# Reading an antibody interface with ThiS

The starting design is an antibody Fv modelled against the sulfur carrier protein ThiS from Nitrospirota. Its heavy chain (HC) covers a strand surface, its light chain (LC) meets a neighbouring loop, and both hold the target's glycine-rich tail. All structures and binding effects here are computed, not measured.

Target: MQVKINGKAEEISGGTVLDLLRAKKIEPQMVAVEVNDTMLDREHLATTSLNDGDRVEFLFYMGGGR

Starting design: VH: QVQLVQSGAEVKKPGASVKVSCKASGYNFARYETHWVRQAPGQGLEWMGRIFVKLNDIKYAPRLQDRVTMTRDTSTSTVYMELSSLRSEDTAVYYCARLDYFDDDYWGQGTTVTVSS VL: DVVMTQSPLSLPVTLGQPASISCKSSQSLVSSYGQNLLNWFQQRPGQSPRRLIYWASNRDSGVPDRFSGSGSGTDFTLKISRVEAEDVGVYYCMQSLHMPLTFGQGTRLEIK

Numbering is sequential along each chain. Binder residues carry HC or LC, and unprefixed residues belong to ThiS. Each candidate is built on and compared with the reference, the best design so far.

## HC R31Y and K59R

HC Arg31 forms a salt bridge with Glu34 and touches Leu59, while HC Lys59 grazes the tail. What follows from replacing them?

Result: The pair is predicted to be neutral, so the reference stays. HC Tyr31 hydrogen-bonds to Glu34 and contacts Glu57 and Leu59, perhaps offsetting the lost charge pair.

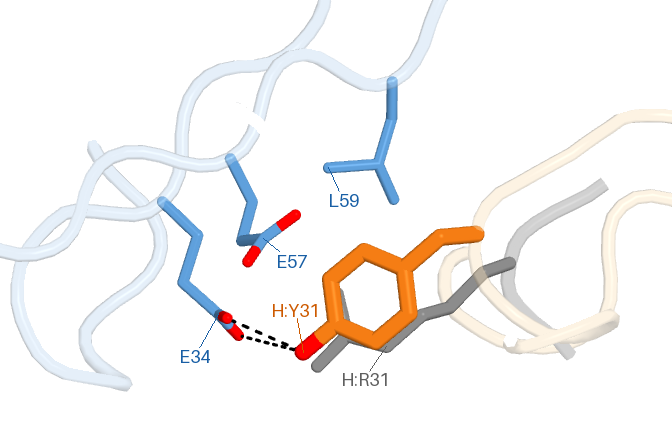
HC R31Y is shown with the old side chain gray, the new one orange, and target Glu34, Glu57 and Leu59 blue. Only one of the repeated predictions is pictured each time, with dashes for its possible hydrogen bonds; a bond that most other predictions lack is treated as absent in the text.

## HC R31W, K59E, L99F and Y101W

HC Leu99 and HC Tyr101 both contact Met62. How do larger side chains fare there, with the Glu34 salt bridge removed and the charge of HC Lys59 reversed?

Result: This candidate is predicted to be deleterious. No reliable pose emerges, so crowding around Met62 is only a guess.

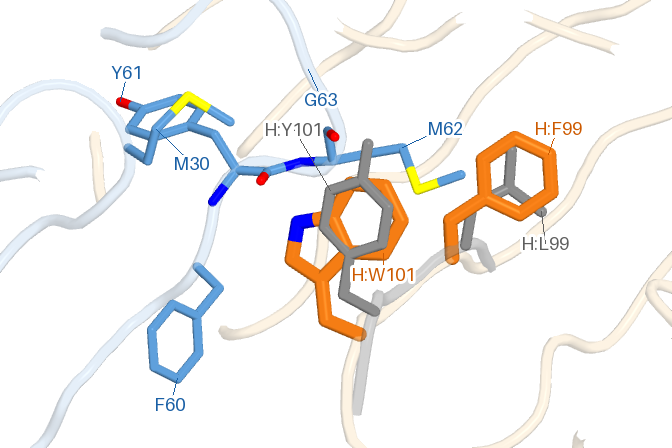
HC Y101W and L99F are overlaid on the reference pose near Phe60, Tyr61 and Met62.

## HC E33A, Y101F and F102E with LC M99L

HC Glu33 and HC Tyr101 hydrogen-bond to the Met62 backbone, HC Phe102 meets Phe60, and LC Met99 touches Gly64. What if all four change?

Result: The set is predicted to be neutral and is not kept. HC Ala33 and HC Glu102 disengage, but HC Phe101 reaches Met30 and Phe60 through Met62, and LC Ser96 gains a backbone bond to Gly63. Gains may balance losses.

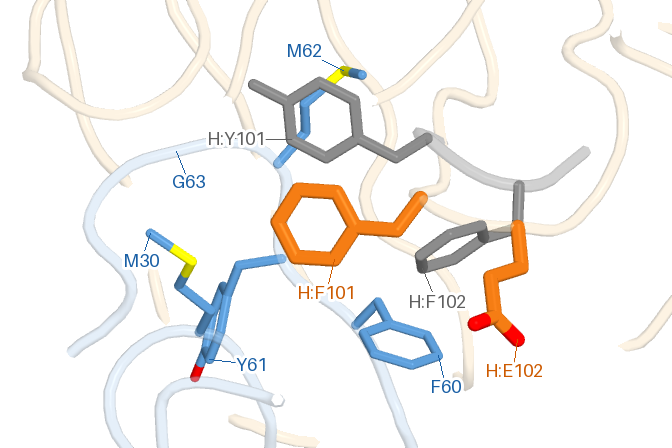
HC Y101F and F102E appear with Met30, Phe60, Tyr61 and Met62.

## HC R31H and E33K

HC Arg31 pairs with Glu34, and HC Glu33 lies against Tyr61 and Met62. How do histidine and lysine compare?

Result: They are predicted to be strongly deleterious. The complex cannot be placed reliably, though a long, positive lysine may fit this site poorly.

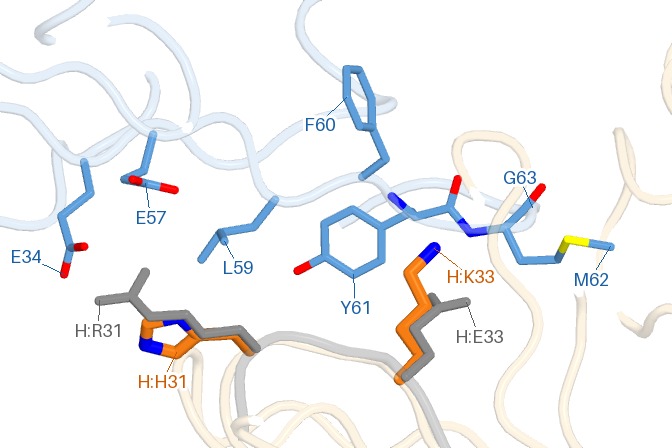
HC E33K and R31H are overlaid on the reference pose near Glu34, Tyr61 and Met62.

## HC E33Y and R50K

HC Glu33 and HC Arg50 each touch Tyr61 and hydrogen-bond to the tail's backbone. What do tyrosine and lysine do here?

Result: The effect is predicted to be deleterious, with no dependable pose to explain it. Added bulk at HC position 33 is one possibility.

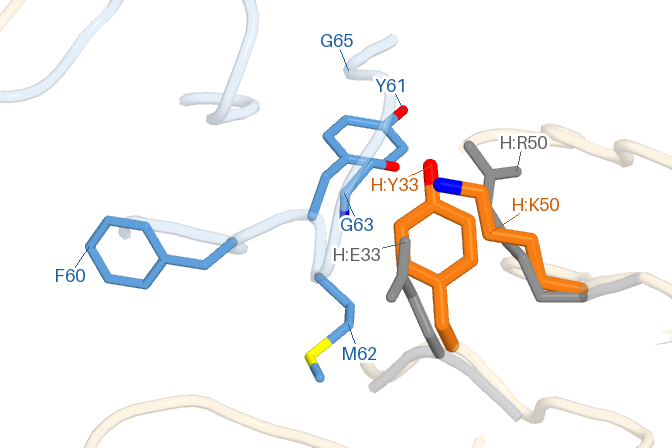
HC E33Y and R50K are overlaid on the reference pose near Tyr61, Met62 and Gly65.

## HC L55F with LC M99S

HC Leu55 sits among Ala32, Met39 and Tyr61, and LC Met99 rests on Gly64. What happens when the first grows and the second shrinks?

Result: Predicted to be strongly beneficial, this candidate becomes the reference. HC Phe55 keeps the same partners, while LC Ser99 meets Gly63. HC Arg31 gains a salt bridge to Glu57 and HC Lys59 a bond to the Gly65 backbone, although HC Asp57 loses its bond to Tyr61. The smaller serine may give the tail room, but neither substitution is tested alone.

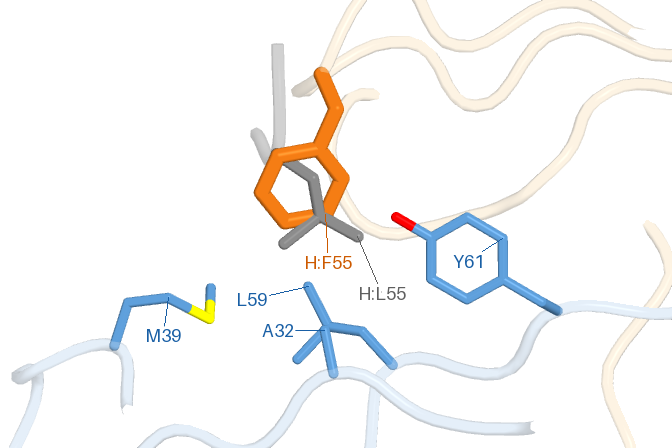
HC L55F is shown among Ala32, Met39, Leu59 and Tyr61.

## HC K59A and L99I with LC Y33I and L97I

HC Lys59 and LC Leu97 hydrogen-bond to the tail's backbone, HC Leu99 touches Met62, and LC Tyr33 covers Arg22 and Lys25 through Pro28. How do these aliphatic replacements fare?

Result: Together they are predicted to be strongly deleterious. Both leucine replacements preserve their contacts, but HC Ala59 releases the tail and LC Ile33 misses Arg22 and Pro28. Either loss could contribute.

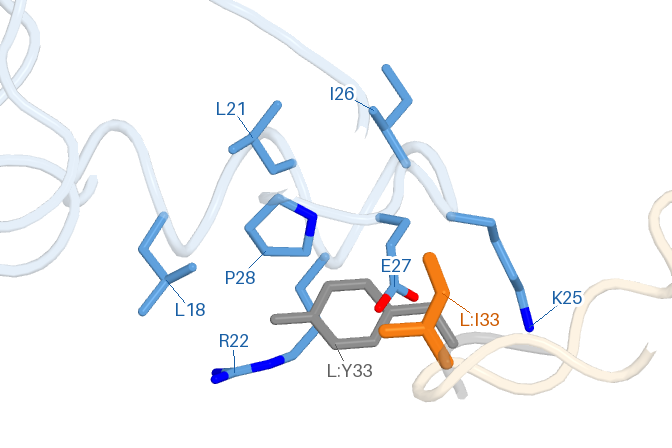
LC Y33I faces Arg22 and Lys25 through Pro28.

## HC N56D with LC H98F

HC Asn56 has no lasting target contact, and LC His98 only brushes Gly63 and Gly64. What comes of changing these peripheral positions?

Result: The pair is predicted to be beneficial and is carried forward. Neither new residue gains contacts, so the cause is unclear. Elsewhere, HC Phe55 reaches Leu59 and LC Trp55 reaches Phe60, suggesting an indirect adjustment.

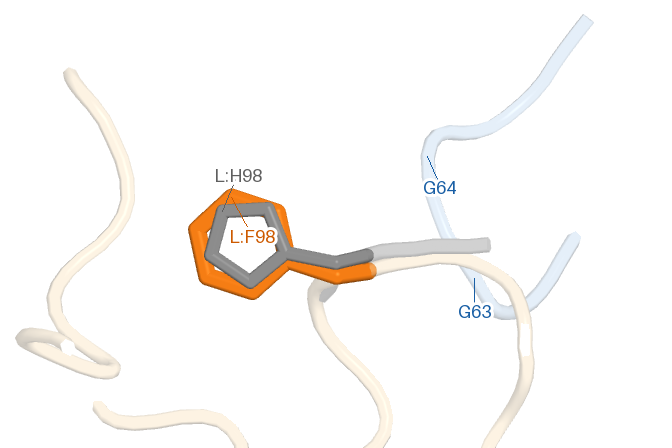
LC H98F appears beside Gly63 and Gly64.

## HC F52Y and D57V

HC Phe52 lies against Leu59 and Tyr61, while HC Asp57 skims Tyr61 and Arg66. What does adding a hydroxyl and removing a charge do?

Result: The combination is predicted to be strongly deleterious. HC Tyr52 keeps its partners and HC Val57 meets Arg66, but HC Lys54 loses Met39 and Leu59, and HC Phe55 loses Tyr61. This binder loop may sit less snugly.

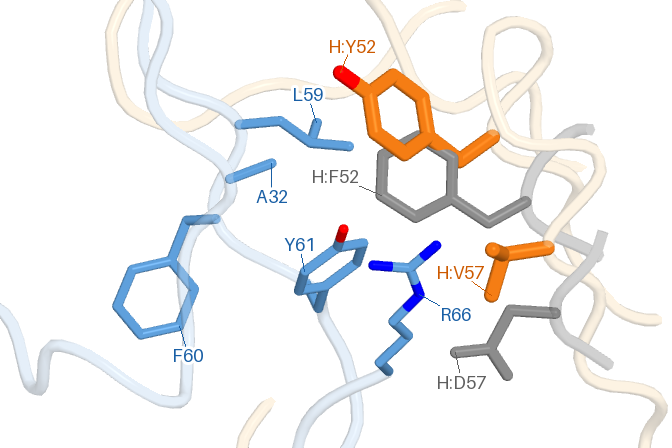
HC F52Y and D57V are shown with Leu59, Tyr61 and Arg66.

## HC K54L, F55M, D57E and L99D

HC Lys54 and HC Phe55 share Met39 and Leu59, HC Asp57 skims Tyr61, and HC Leu99 contacts Met62. How does the interface respond?

Result: This set is predicted to be strongly deleterious and yields no trustworthy pose. A charge beside nonpolar Met62 is a plausible but unisolated cause.

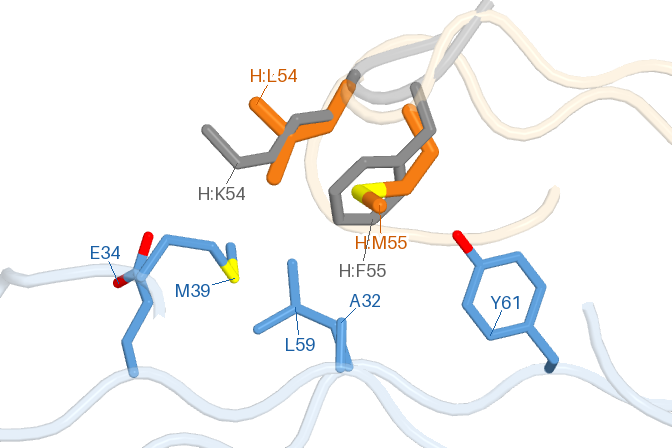
HC F55M and K54L are overlaid on the reference pose near Glu34, Met39 and Leu59.

## HC F55L, D100N and Y101V with LC S31N

HC Phe55 covers Ala32, Met39, Leu59 and Tyr61. HC Tyr101 contacts Phe60 and Met62, which HC Asp100 hardly reaches, and LC Ser31 touches Glu27. What is the net effect?

Result: The candidate is predicted to be beneficial and becomes the reference. HC Asn100 and HC Val101 both contact Phe60, and the valine forms a backbone hydrogen bond with Tyr61. HC Leu55 gives up Leu59, LC Asn31 keeps Glu27, and HC Asp57 regains its Tyr61 bond. Less bulk and charge near Phe60 may let the backbones pair.

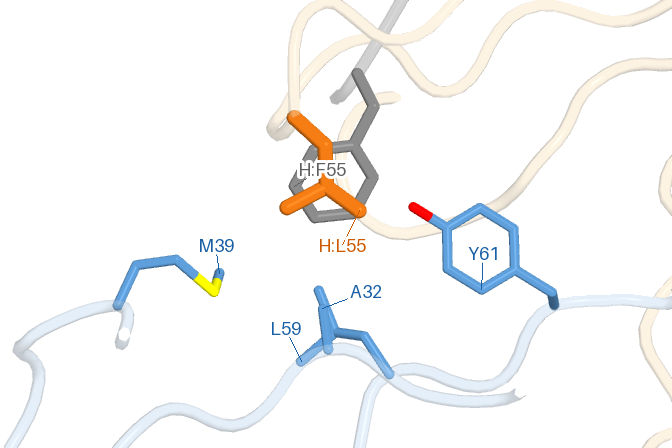
HC F55L is shown among Ala32, Met39, Leu59 and Tyr61.

## HC F52I, V101F and F102E with LC F98Q

HC Phe52 spans Leu59 and Tyr61, HC Val101 and HC Phe102 meet Phe60, and LC Phe98 now touches Arg66. What if the aromatic rings are redistributed?

Result: The change is predicted to be strongly deleterious. HC Phe101 makes broad contact, but HC Ile52 loses Leu59 and LC Gln98 leaves the target. Those losses, and an acid against Phe60, probably outweigh the gain.

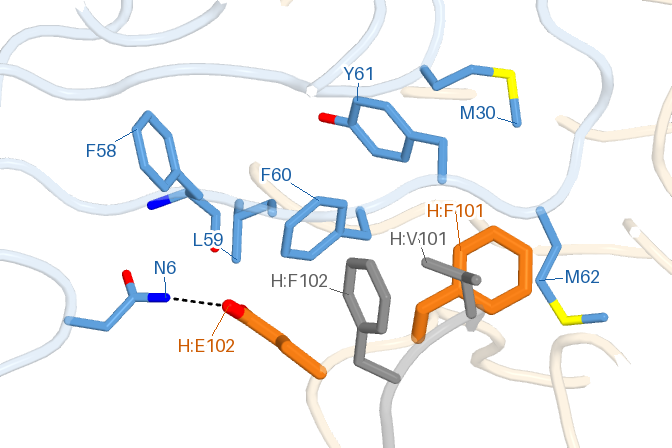
HC V101F and F102E appear with Met30, Phe60, Tyr61 and Met62.

## HC D57I with LC S32T

HC Asp57 hydrogen-bonds to Tyr61, as LC Ser32 does to Glu27. How do beta-branched replacements compare?

Result: They are predicted to be deleterious. LC Thr32 retains its bonds, whereas HC Ile57 scarcely reaches Tyr61, making that lost hydrogen bond the likelier cause.

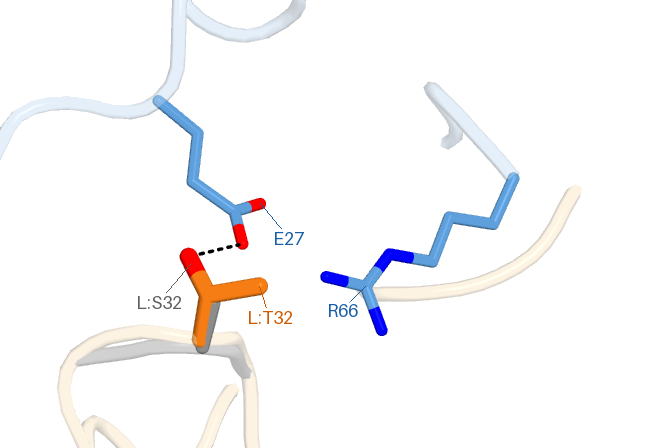
LC S32T is shown with Glu27 and Arg66.

## HC R50W with LC F98W

HC Arg50 leans on Tyr61 and LC Phe98 on Arg66. What does tryptophan bring to each?

Result: The pair is predicted to be strongly deleterious. Both contacts persist, but HC Asn100 loses Phe60 and HC Val101 its backbone bond with Tyr61. The large rings may displace the tail.

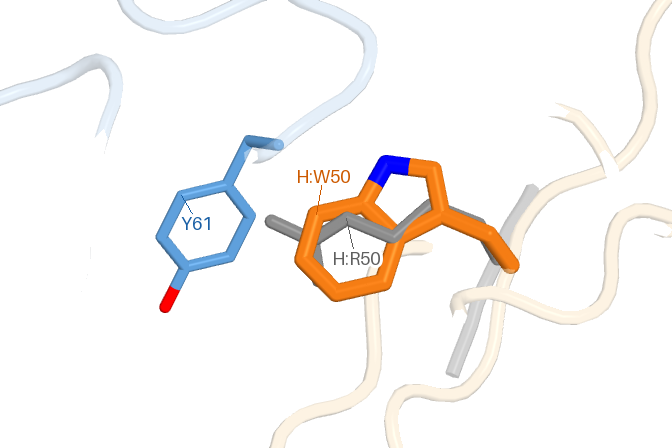
HC R50W appears beside Tyr61.

## HC N100S with LC S99I, N31D and S32D

HC Asn100 touches Phe60, LC Ser99 grazes Arg66, and LC Asn31 and LC Ser32 engage Glu27. How does this combination fare?

Result: It is predicted to be strongly deleterious. Both aspartates lie near Glu27 and probably repel it, despite a salt bridge from LC Asp32 to Arg66. LC Ile99 meets Gly64, but HC Ser100 hardly reaches Phe60 and the backbone bond with Tyr61 disappears.

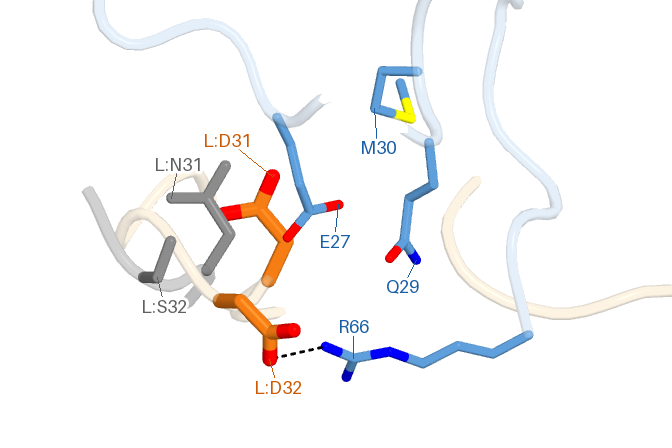
LC S32D and N31D are shown with Glu27, Met30 and Arg66.

## HC E33A and N100R with LC S96D and L97R

HC Glu33 and LC Ser96 hold Met62, HC Asn100 meets Phe60, and LC Leu97 holds Arg66. What follows from rearranging charges along the tail?

Result: These substitutions are predicted to be deleterious. LC Asp96 and LC Arg97 form backbone bonds with the glycines, but HC Ala33 disengages, and HC His35 and HC Leu99 lose Met62. The tail appears to shift in its site.

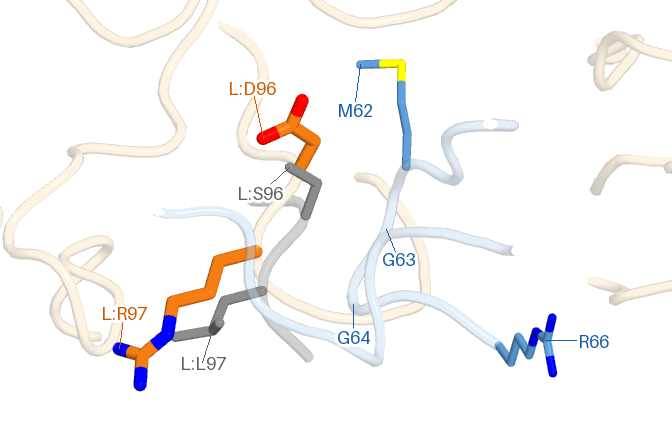
LC S96D and L97R appear with Met62, Gly63, Gly64 and Arg66.

## HC K54Y with LC F98Q

HC Lys54 forms a salt bridge with Glu34 and touches Met39, while LC Phe98 contacts Arg66. How do uncharged polar residues compare?

Result: The exchange is predicted to be deleterious. HC Tyr54 hydrogen-bonds to Glu34, but LC Gln98 loses Arg66, and backbone bonds with Tyr61 and Arg66 vanish. Either the lost charge pair or a looser tail could be responsible.

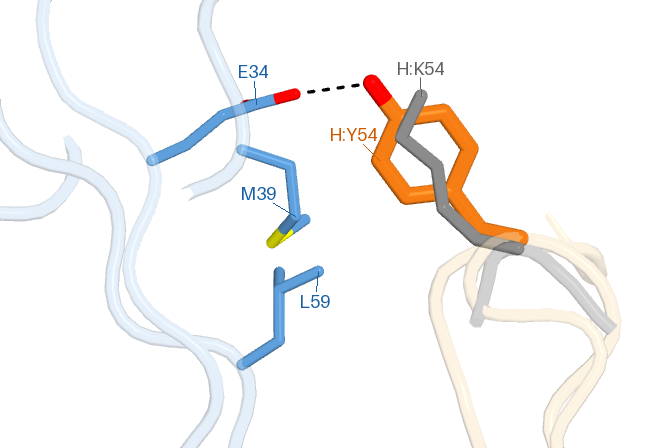
HC K54Y is shown with Glu34, Met39 and Leu59.

## HC L99G with LC Y33F

HC Leu99 supports Met62, and LC Tyr33 covers Lys25 through Glu27. What happens when both are trimmed?

Result: This candidate is predicted to be deleterious. LC Phe33 keeps the loop contacts, while HC Gly99 nearly loses Met62, pointing to a gap beside the methionine.

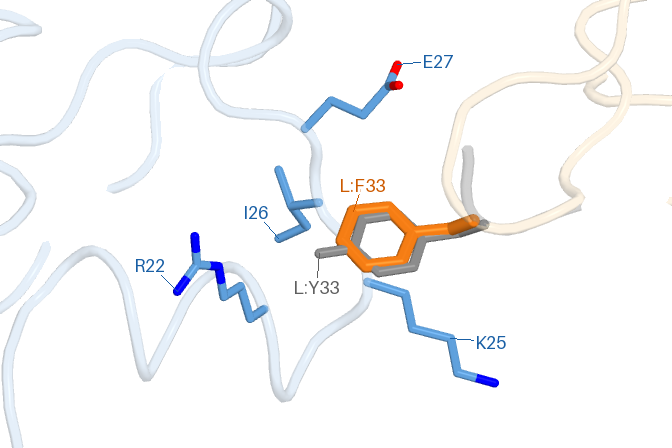
LC Y33F faces Arg22, Lys25, Ile26 and Glu27.

## The best design and what ThiS asks of a binder

The best design carries HC N56D, D100N and Y101V with LC S31N, H98F and M99S, and HC position 55 is back to leucine. Relative to the start, the set is predicted to be strongly beneficial.

Final design: VH: QVQLVQSGAEVKKPGASVKVSCKASGYNFARYETHWVRQAPGQGLEWMGRIFVKLDDIKYAPRLQDRVTMTRDTSTSTVYMELSSLRSEDTAVYYCARLNVFDDDYWGQGTTVTVSS VL: DVVMTQSPLSLPVTLGQPASISCKSSQSLVNSYGQNLLNWFQQRPGQSPRRLIYWASNRDSGVPDRFSGSGSGTDFTLKISRVEAEDVGVYYCMQSLFSPLTFGQGTRLEIK

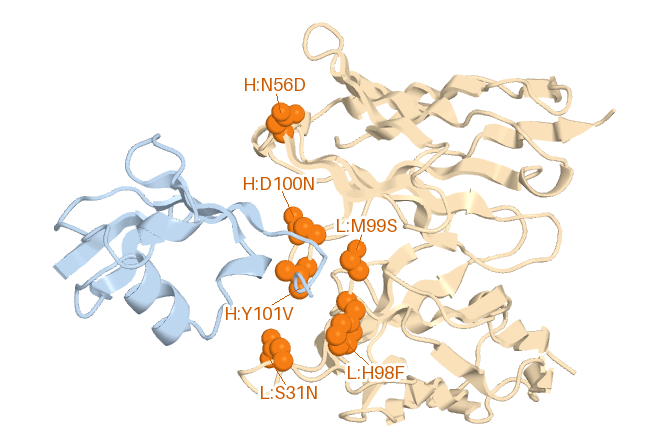
The final complex has the target pale blue, the binder pale orange, and side chains that differ from the start as orange spheres.

Because substitutions come in groups, individual preferences remain inferences. The predictions favor nonpolar contact along Leu59 through Met62, supplied by HC Phe52, HC Leu99, HC Phe102 and leucine or phenylalanine at HC position 55. They also favor holding the tail by hydrogen bonds, with compact HC Val101 and polar HC Asp57 at Tyr61, and the backbones of LC Ser96 and LC Leu97 farther along. Uncharged HC Asn100, aromatic LC Phe98 and small LC Ser99 accompany that arrangement.

At the edges, positive HC Arg31 and HC Lys54 suit Glu34, although tyrosine appears tolerated in place of the arginine. The Glu27 loop is best matched by uncharged polar residues at LC positions 31 and 32 and an aromatic ring at LC position 33.

The predictions disfavor acids beside Glu27, extra bulk at HC positions 33 and 50, and replacement of HC Phe52 or HC Leu99. Larger side chains offer little when they cost the tail its backbone pairing.